# Building an Antibody Around a Phenylalanine and Its Acidic Neighbor

The most distinctive feature of this site was a phenylalanine on the target's surface with an aspartate right beside it. One offered a binder a flat, greasy ring; the other, a negative charge. The target was a nucleotidyltransferase family protein from Ignavibacteriota, possibly a single domain of it, and the binder was an antibody Fv with a heavy and a light chain. Every structure here, and every gain, loss or lack of change, is a computational estimate, not a measurement.

Target sequence: MNVPELQSALTPYSAELRERFDVRELLLFRSVARNKQTISSDVDLIVKFNGRASFDRYMDLKFFLEKLLGRDVDLVTEKGIKEAIRSQILEDAIRVT

Starting design, heavy then light chain: VH: EVQLVESGGGLVQPGGSLRLSCVASGFTSSYYSDNWVRQAPGKGLEWLSYIMDGMNEIYYADSVKGRFTISRDNAKNSMYLQMNSLRAEDTAVYYCVRRAYVRDDDSFYDNKESWGQGTLVTVSS VL: DIVMTQSPLSLPVTPGEPASISCRSSQSFRVYADRYVDWYLQKPGQSPQLLIYLLNERASGVPDRFSGSGSGTDFTLKISRVEAEDVGVYYCMQRYDGYTFGQGTRLEIK

Backbone model:
Amino acid sequence: MNVPELQSALTPYSAELRERFDVRELLLFRSVARNKQTISSDVDLIVKFNGRASFDRYMDLKFFLEKLLGRDVDLVTEKGIKEAIRSQILEDAIRVT
Amino acid sequence: EVQLVESGGGLVQPGGSLRLSCVASGFTSSYYSDNWVRQAPGKGLEWLSYIMDGMNEIYYADSVKGRFTISRDNAKNSMYLQMNSLRAEDTAVYYCVRRAYVRDDDSFYDNKESWGQGTLVTVSS
Amino acid sequence: DIVMTQSPLSLPVTPGEPASISCRSSQSFRVYADRYVDWYLQKPGQSPQLLIYLLNERASGVPDRFSGSGSGTDFTLKISRVEAEDVGVYYCMQRYDGYTFGQGTRLEIK
Repeated sequence: MNVPELQSALTPYSAELRERFDVRELLLFRSVARNKQTISSDVDLIVKFNGRASFDRYMDLKFFLEKLLGRDVDLVTEKGIKEAIRSQILEDAIRVT
Repeated sequence: EVQLVESGGGLVQPGGSLRLSCVASGFTSSYYSDNWVRQAPGKGLEWLSYIMDGMNEIYYADSVKGRFTISRDNAKNSMYLQMNSLRAEDTAVYYCVRRAYVRDDDSFYDNKESWGQGTLVTVSS
Repeated sequence: DIVMTQSPLSLPVTPGEPASISCRSSQSFRVYADRYVDWYLQKPGQSPQLLIYLLNERASGVPDRFSGSGSGTDFTLKISRVEAEDVGVYYCMQRYDGYTFGQGTRLEIK
């Protein structure tokens, strides 16, 4: 799934993402995944919440996105990215919300 | 199913320290959190802390923040609660809890919780 | 912290009759956020067990005589026909911001 397709799929749900899941923004990441998707490929997303991350909202958001996109979603917070590669991952990430 | 066994409870003086252990056995999904809950004698339940590796997030209730530390040893399938600066009000039965997310066909969430039997901590002069 | 207040605190019930337990939060939950309310049962001498999660979903093995509902600040657990095995202490819990329990409702057979 490419960036325009992902943005198009998520735009109708912007209010729900913010209000239900406390999402500030979602970013598509992984430089090795550029233009490379199989039908069963994972979608790699970084989430930034407005408040504290919670286990329950993180898991509920992950499942909501997987149902919406019809494929597995690898969801990670900024803290979930190893510090050594965090700057590079974030530099290459593309906002999809 | 997963089974949880707590240990390490006992009598300790105020200001002392104690380390609780909880060993898990049986099958757990890849998505779970490890938690501690306590119940003071004759009182209700209080959720103290949880840890989940995937988020690198640790939660503590305000009543224990700064005094208690939750940790895990995945190789031993074990969780721990280090309790420092203990007070009389920390006297309680302490339960370990594993909360697992299990994905079923079209289900996004099937909550499976396992609770240990509890271990008693008494903080008394 | 969000305070969850239960009523009644003691609930004697005749077997076969319905029971209802109320739980009120100190803050209004937003739409969807009021689904982060769970119910637990602690039977005598046992560890607590999950009964209802996400407002109204029964945990595995929980009979359909148990149901949950609510919105905003007001949440309810109902038992349509109380049985002797239902004796114990019932707790509501919110998991929207932190995890906090109500003070418990002791259900007894009268």

Numbering runs sequentially along each chain. In the starting model, heavy Ser33, Met52 and Tyr101 lay against target Phe55, while heavy Arg99 and light Arg95 formed salt bridges with target Asp56. Farther out, heavy Arg103 paired with target Glu66. Each mutant below was compared with the template, the best design so far, and replaced it only if predicted to be better.

## Around Phe55 and the neighboring helix

The first mutant combined heavy M55I with light Y32W. Heavy Met55, in CDR-H2, touched target Ala53, Ser54 and Tyr58; light Tyr32, in CDR-L1, lay against target Glu16 and Arg20. Together the replacements were expected to enhance affinity, and both entered the template. Ile55 now reached target Phe55 and Thr77 as well as Ser54 and Tyr58, while Trp32 kept only Arg20. The wider nonpolar contact of Ile55 may have helped, but the two effects can't be separated.

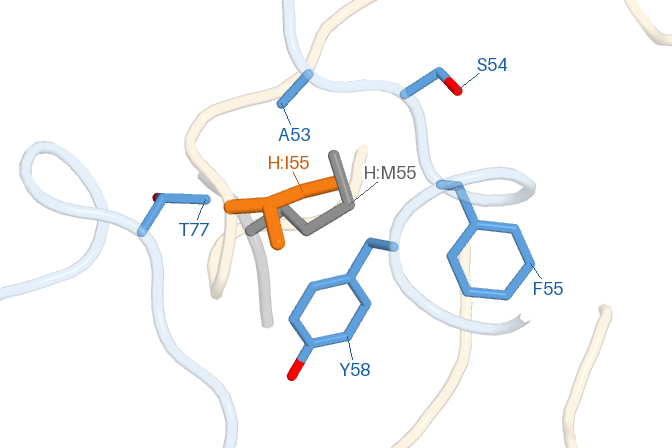
Heavy M55I, with the old side chain in gray, the new one in orange and target Ala53, Ser54, Phe55, Tyr58 and Thr77 in blue. Throughout, dashed lines are the polar contacts of just the one model drawn; the description keeps to bonds found in a majority of the models.

The next mutant carried heavy S33V and G54N with light R30K and R35Q. Heavy Ser33 rested on target Phe55, heavy Gly54 brushed Val76, Thr77 and Gly80, light Arg30 grazed Glu19, and light Arg35 had no lasting contact. The set was predicted to be neutral, so the template stayed as it was. Val33 still covered Phe55, and the other three new residues made only glancing contacts. That fits a small effect, since most of these positions had little contact to lose.

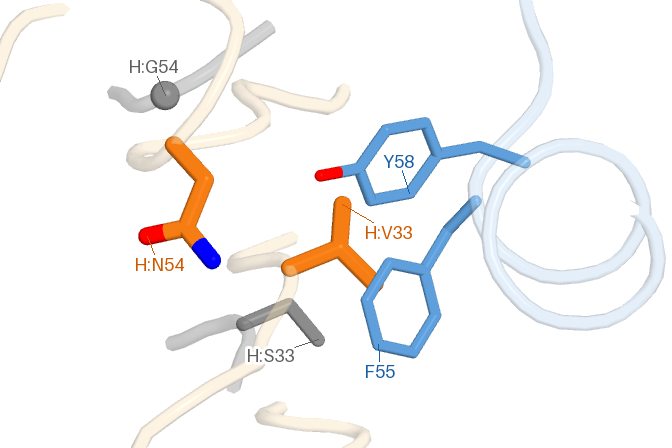
Heavy G54N and S33V near target Phe55 and Tyr58.

Heavy Y109W and light R35S came next. Heavy Tyr109, in CDR-H3, lay against target Phe63; light Arg35 still had no steady partner. This mutant was predicted to be harmless but no improvement, and the template was kept. Trp109 held Phe63 and added contact with Lys62 and a hydrogen bond to Glu66, yet these extras brought no predicted gain. The contacts don't show why.

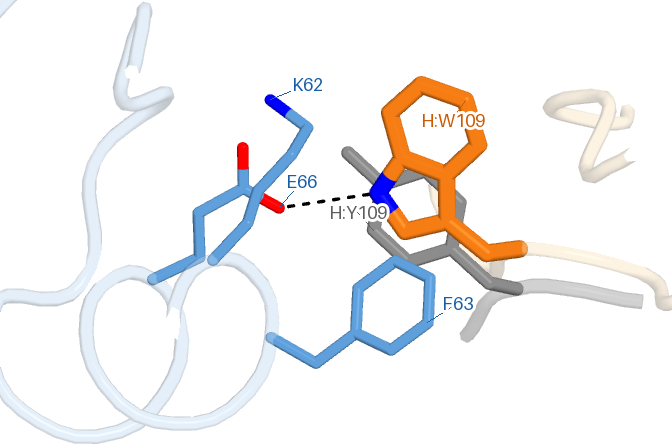
Heavy Y109W beside target Lys62, Phe63 and Glu66.

## The heavy CDR-H3 center

Heavy Y101S was paired with light Y96P. Heavy Tyr101 spread over target Phe55, Met59 and Phe63, whereas light Tyr96 only skimmed Arg57. The pair was predicted to be strongly damaging and was dropped. The model no longer placed this mutant reliably, so there were no new contacts to read. Serine is too small to replace a tyrosine ring across three residues, which may account for much of the loss, though Pro96 could have contributed.

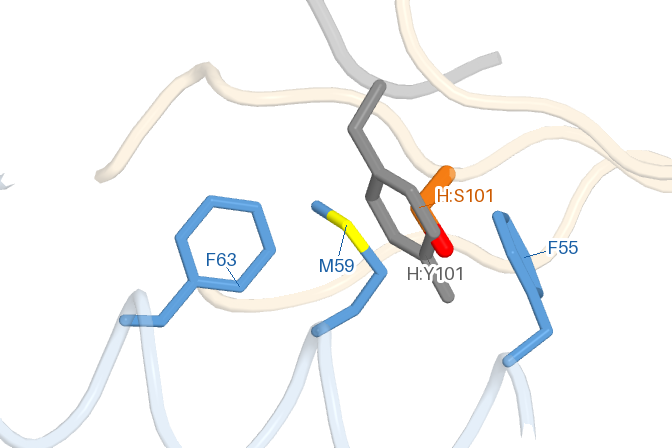
Heavy Y101S near target Phe55, Met59 and Phe63.

Another mutant joined heavy S33G, Y101V and R103I. Ser33 lay on target Phe55, Tyr101 covered Phe55, Met59 and Phe63, and Arg103 formed a salt bridge with Glu66. It was expected to be a weaker binder than the template, which remained in place. Again the modelled placement was unreliable. Isoleucine can't form the salt bridge that Arg103 made, and valine has no ring, but the result doesn't say which replacement mattered most.

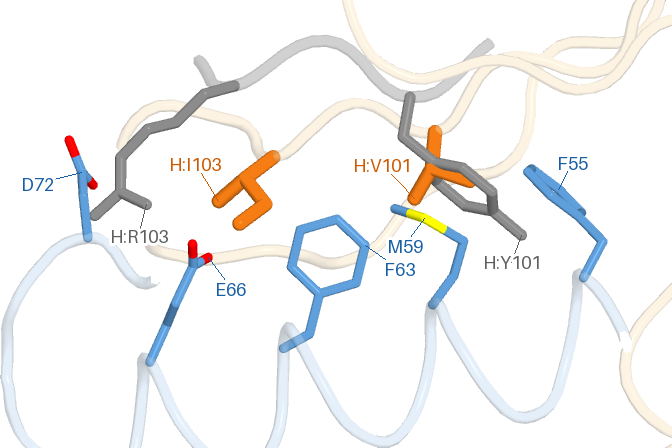
Heavy Y101V and R103I near target Phe55, Met59, Phe63, Glu66 and Asp72.

Four replacements followed: heavy Y31F, R99T and Y109L, and light Y36N. Heavy Tyr31 touched target Met59 and Lys62 and hydrogen-bonded to Lys62; heavy Arg99 paired with Asp56; heavy Tyr109 lay on Phe63; light Tyr36 hydrogen-bonded to Asp60. The combination was predicted to be deleterious and went no further. No dependable pose emerged. Threonine carries no charge to pair with Asp56, a plausible part of the cost, but four simultaneous changes leave the blame shared.

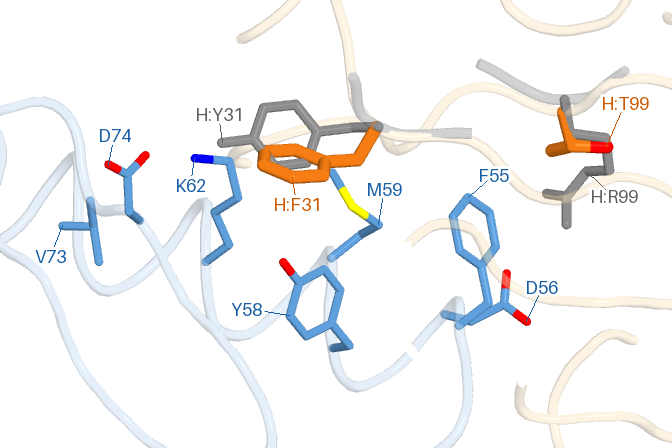
Heavy Y31F and R99T, the mutant laid onto the earlier design's pose, with target Phe55, Asp56, Tyr58, Met59, Lys62, Val73 and Asp74.

## Heavy position 33 and the light-chain loops

Heavy S33F was combined with light A33R, Y96L and G98L. Heavy Ser33 rested on target Phe55, light Tyr96 skimmed Arg57, and light Ala33 and Gly98 had no steady contacts. This mutant was predicted to be advantageous, and all four replacements joined the template. Phe33 stayed on Phe55, light Arg33 formed a salt bridge with Asp22 and a hydrogen bond to the backbone of Glu19, the backbone of Leu96 hydrogen-bonded to Arg57, and Leu98 lay against Arg52. New charge pairing and nonpolar contact are both likely reasons, with no way to rank them.

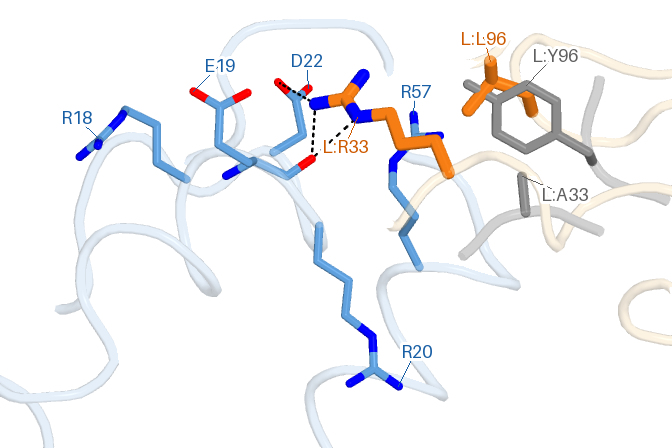
Light A33R and Y96L near target Arg18, Glu19, Arg20, Asp22 and Arg57.

Heavy F33I, light Y36A and light L54F were then changed together. Heavy Phe33 lay on target Phe55; light Tyr36 touched Asp56 and Arg57 and hydrogen-bonded to Asp60; light Leu54, in CDR-L2, just reached Asp60. The trio was predicted to be tolerated, without a gain, so the template was unchanged. Ile33 still covered Phe55, while Ala36 and Phe54 had no steady contacts. New polar contacts elsewhere, including a salt bridge from light Arg30 to Asp22, may have offset the loss of Tyr36.

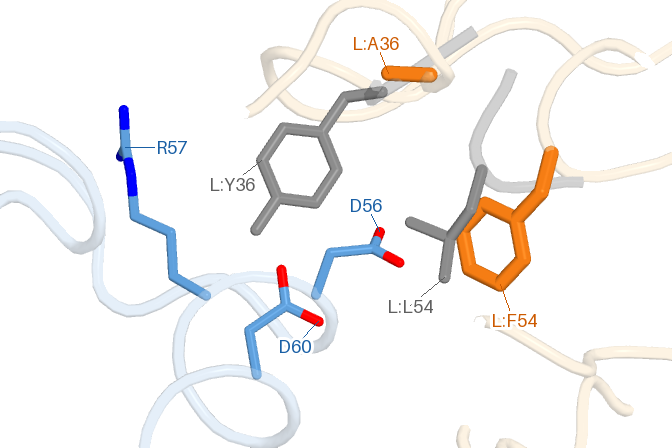
Light Y36A and L54F near target Asp56, Arg57 and Asp60.

Heavy F33L was tested alone, replacing the phenylalanine that lay on target Phe55. It was predicted to be neutral, and Phe33 stayed in the template. Leu33 kept the contact with Phe55, although heavy Tyr101 lost its contact with Phe63. A nonpolar side chain of either shape appeared to serve here.

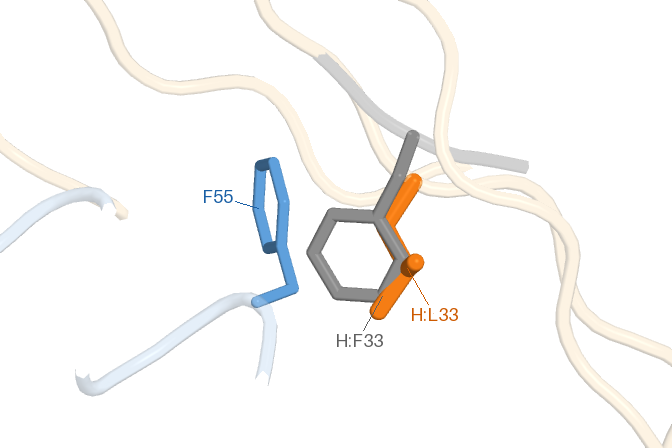
Heavy F33L against target Phe55.

## The Arg52 edge and the outer loops

Heavy Y59D came with heavy D106W. Tyr59 lay against target Arg52 and hydrogen-bonded to the backbone of Ala53; Asp106 had no steady contact. The pair was predicted to be harmful, and neither change was kept. Asp59 formed a salt bridge with Arg52, while Trp106 still found no partner. The new charge pair apparently didn't repay the lost tyrosine contacts, though Trp106 may also have had a cost.

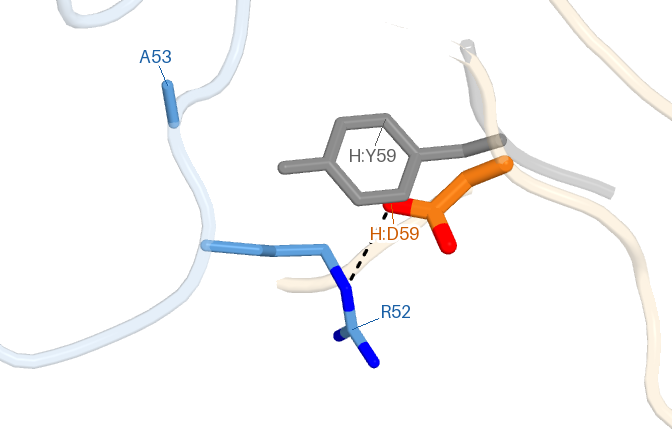
Heavy Y59D near target Arg52 and Ala53.

The next mutant held heavy Y32R and S107Y with light R33G and L96I. Heavy Tyr32 brushed target Phe55, and heavy Ser107 had no steady contact. Light Arg33 bridged to Asp22 and bonded to the Glu19 backbone, and the backbone of light Leu96 bonded to Arg57. The group was expected to reduce affinity and was set aside. Tyr107 gained contacts with Glu66, Gly70, Arg71 and Asp72, but Gly33 and Ile96 lost the earlier bonds. Losing the charge of Arg33 may have outweighed the new tyrosine contacts.

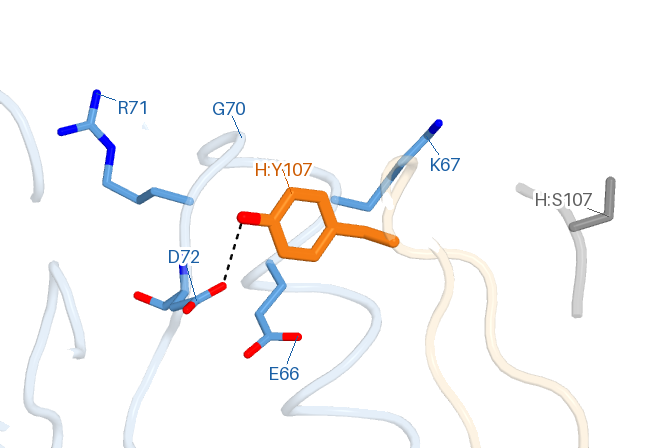
Heavy S107Y, the old binder laid onto the new pose, with target Glu66, Lys67, Gly70, Arg71 and Asp72.

Heavy E57Y, Y101P and Y109P were joined by light W32D. Heavy Glu57 touched target Ala53 and formed a salt bridge with Lys79; Tyr101 covered Phe55, Met59 and Phe63 and hydrogen-bonded to Asp56; Tyr109 lay on Phe63. Light Trp32 spanned Glu16, Glu19 and Arg20. This mutant was predicted to be far weaker than the template, which stood. Pro101 still touched its three nonpolar neighbors but lost the bond to Asp56, Tyr57 lost the salt bridge, and Pro109 and Asp32 lost most of their contact. Lost polar pairing is a reasonable partial explanation.

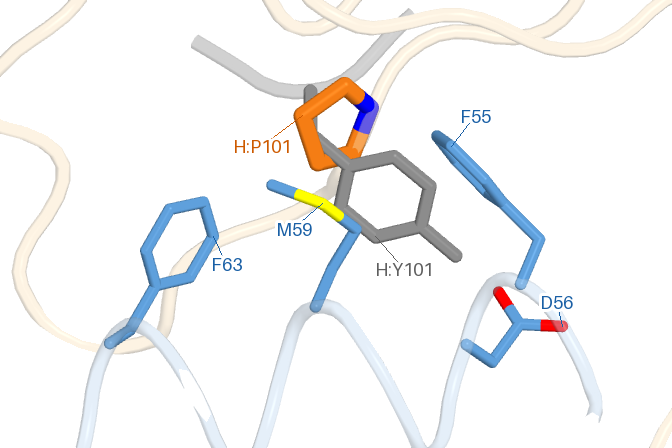
Heavy Y101P near target Phe55, Asp56, Met59 and Phe63.

## Tyr101, Trp32 and the charged partners

Heavy Y101L isolated the central tyrosine, which touched target Phe55, Met59 and Phe63 and hydrogen-bonded to Asp56. On its own, the replacement was predicted to be damaging, and Tyr101 was retained. Leu101 kept Phe55 and Met59 but lost Phe63 and the hydrogen bond. Leucine is nonpolar but has no hydroxyl group, which likely explains some of the loss.

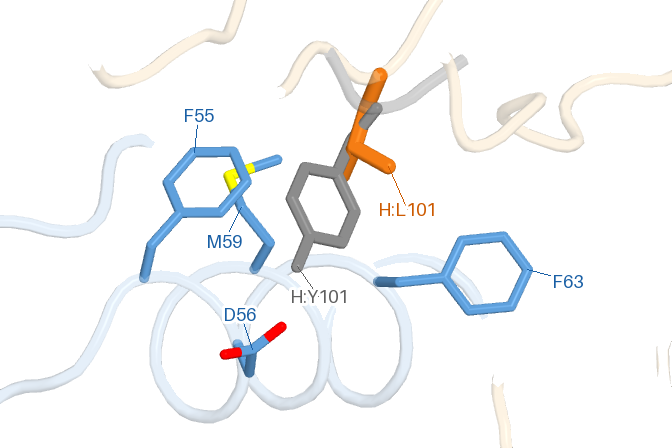
Heavy Y101L near target Phe55, Asp56, Met59 and Phe63.

Light W32G, also a single change, removed the ring that lay across target Glu16, Glu19 and Arg20. The mutant was predicted to be about equal to the template, so Trp32 remained. Gly32 barely met Arg20. The broad contact of Trp32 thus seemed to add little, perhaps because its neighbors were charged rather than greasy.

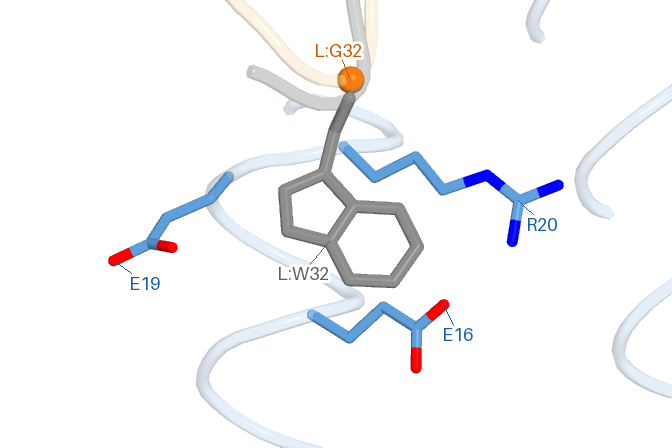
Light W32G near target Glu16, Glu19 and Arg20.

Heavy E57S was joined with light R95L. Heavy Glu57 touched target Ala53 and paired with Lys79; light Arg95, in CDR-L3, paired with Asp56. The two were predicted to be deleterious together, and the template kept its charged residues. Ser57 only grazed Thr77, and Leu95 touched Asp56 without a charge to offer. Two lost salt bridges probably mattered, in unknown proportion.

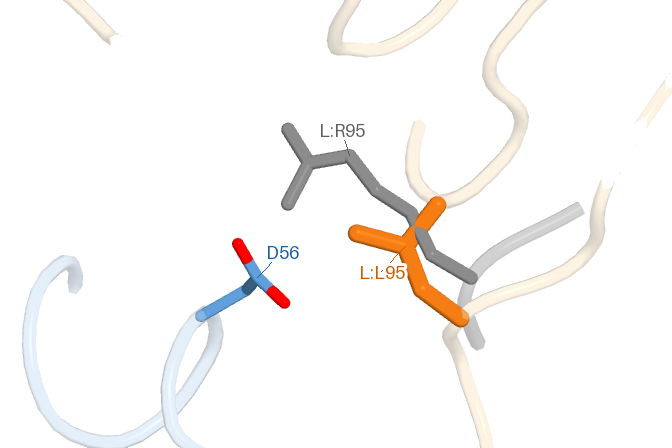
Light R95L beside target Asp56.

Heavy Y31S accompanied light W32K. Heavy Tyr31 lay on target Met59 and Lys62, and light Trp32 on Glu16, Glu19 and Arg20. This mutant was expected to be a weaker binder, and the template held. Ser31 kept only Met59, and Lys32 only Arg20. A smaller residue at 31 and like charges at 32 could each have contributed.

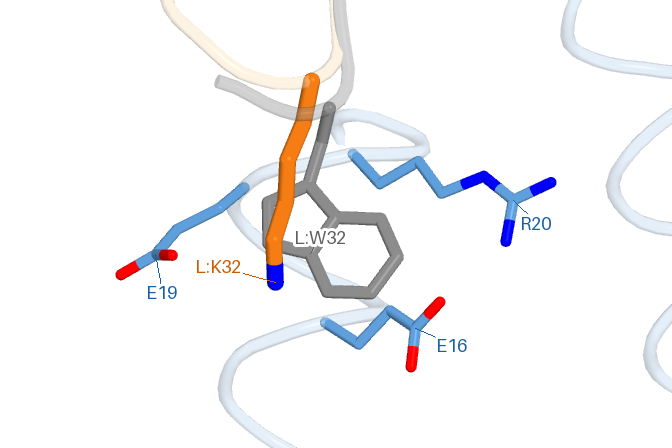
Light W32K near target Glu16, Glu19 and Arg20.

## Light position 54 and the Lys79 edge

Light L54D was a single change to a leucine that only skimmed target Asp60. It was predicted to be beneficial, and Asp54 entered the template. Yet Asp54 made no steady contact itself. Heavy Tyr31 and Arg103 gained contact with Phe63 while heavy Tyr109 lost it, shifts that don't clearly explain the gain.

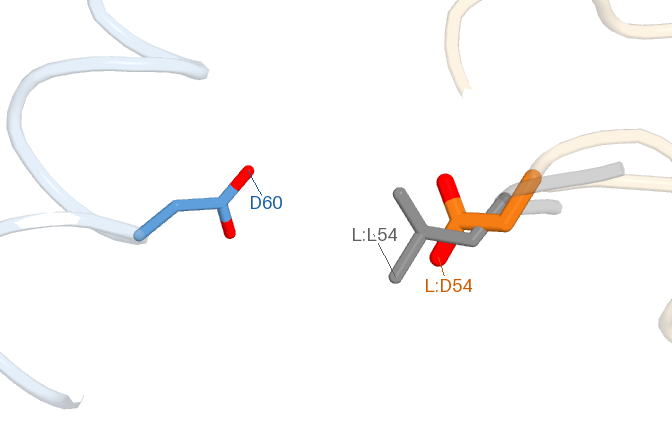
Light L54D near target Asp60.

Heavy N56R and V102P were combined with light R30L. Heavy Asn56 touched target Lys79 and hydrogen-bonded to its backbone, heavy Val102 brushed Phe63, and light Arg30 had no steady contact. The trio was expected to be a stronger binder and became the template. Arg56 lay against Lys79 and Gly80, Pro102 still brushed Phe63, and Leu30 remained without a partner. Elsewhere, heavy Asp104 gained a salt bridge with Lys67, a likely help, but no single replacement can claim the result.

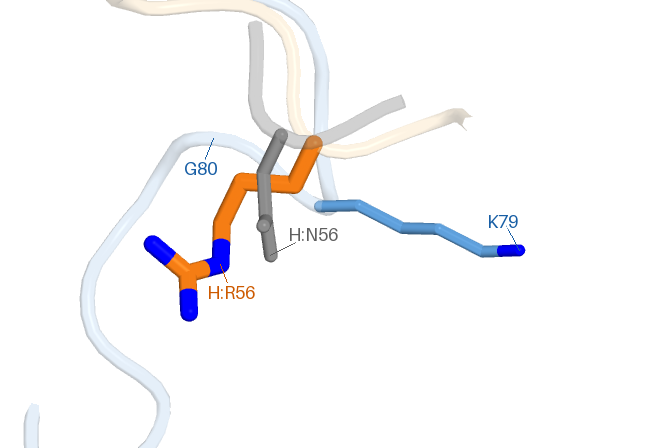
Heavy N56R near target Lys79 and Gly80.

This last template was the best design overall, predicted to be far better than the start. It carried heavy S33F, M55I, N56R and V102P, and light R30L, Y32W, A33R, L54D, Y96L and G98L.

Final design, heavy then light chain: VH: EVQLVESGGGLVQPGGSLRLSCVASGFTSSYYFDNWVRQAPGKGLEWLSYIMDGIREIYYADSVKGRFTISRDNAKNSMYLQMNSLRAEDTAVYYCVRRAYPRDDDSFYDNKESWGQGTLVTVSS VL: DIVMTQSPLSLPVTPGEPASISCRSSQSFLVWRDRYVDWYLQKPGQSPQLLIYDLNERASGVPDRFSGSGSGTDFTLKISRVEAEDVGVYYCMQRLDLYTFGQGTRLEIK

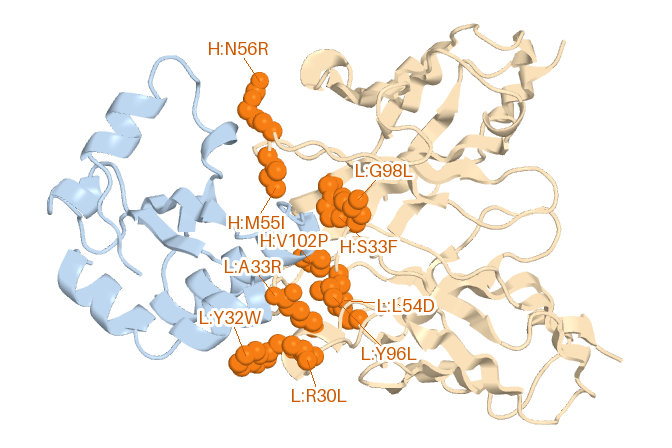
The whole final complex, with the target in pale blue, the binder in pale orange and the side chains that differ from the start as orange spheres.

## What this target wants from a binder

The predictions favor a tyrosine at heavy 101, where it meets both the greasy surface around Phe55 and the charge of Asp56. Leucine alone was predicted to be harmful there, and serine, valine and proline all appeared in losing combinations. At heavy 33, a nonpolar side chain over Phe55 looks sufficient: phenylalanine came in with a winning group, but leucine matched it and valine and isoleucine sat in neutral mutants. Isoleucine at heavy 55 also suits this surface, with its credit shared.

Around that center, the predictions favor charges opposite the target's own. Heavy Arg99 and light Arg95 faced Asp56, heavy Arg103 faced Glu66, and heavy Glu57 faced Lys79. Mutants that removed these charges were all predicted to be worse, though never one charge at a time. Tyrosine at heavy 59 is the safer choice beside Arg52, and light Arg33 is worth keeping near Glu19, both with the same caution.

Other positions ask for less. Light Trp32 could become glycine at no predicted cost, and light Tyr36 was lost in a neutral mutant, although asparagine there belonged to a losing one. Aspartate at light 54 was favored on its own for reasons the contacts leave open. What to avoid, above all, is shrinking heavy Tyr101, stripping several charged partners at once, or assuming that a new contact, such as those of Trp109 or Tyr107, will by itself improve predicted binding.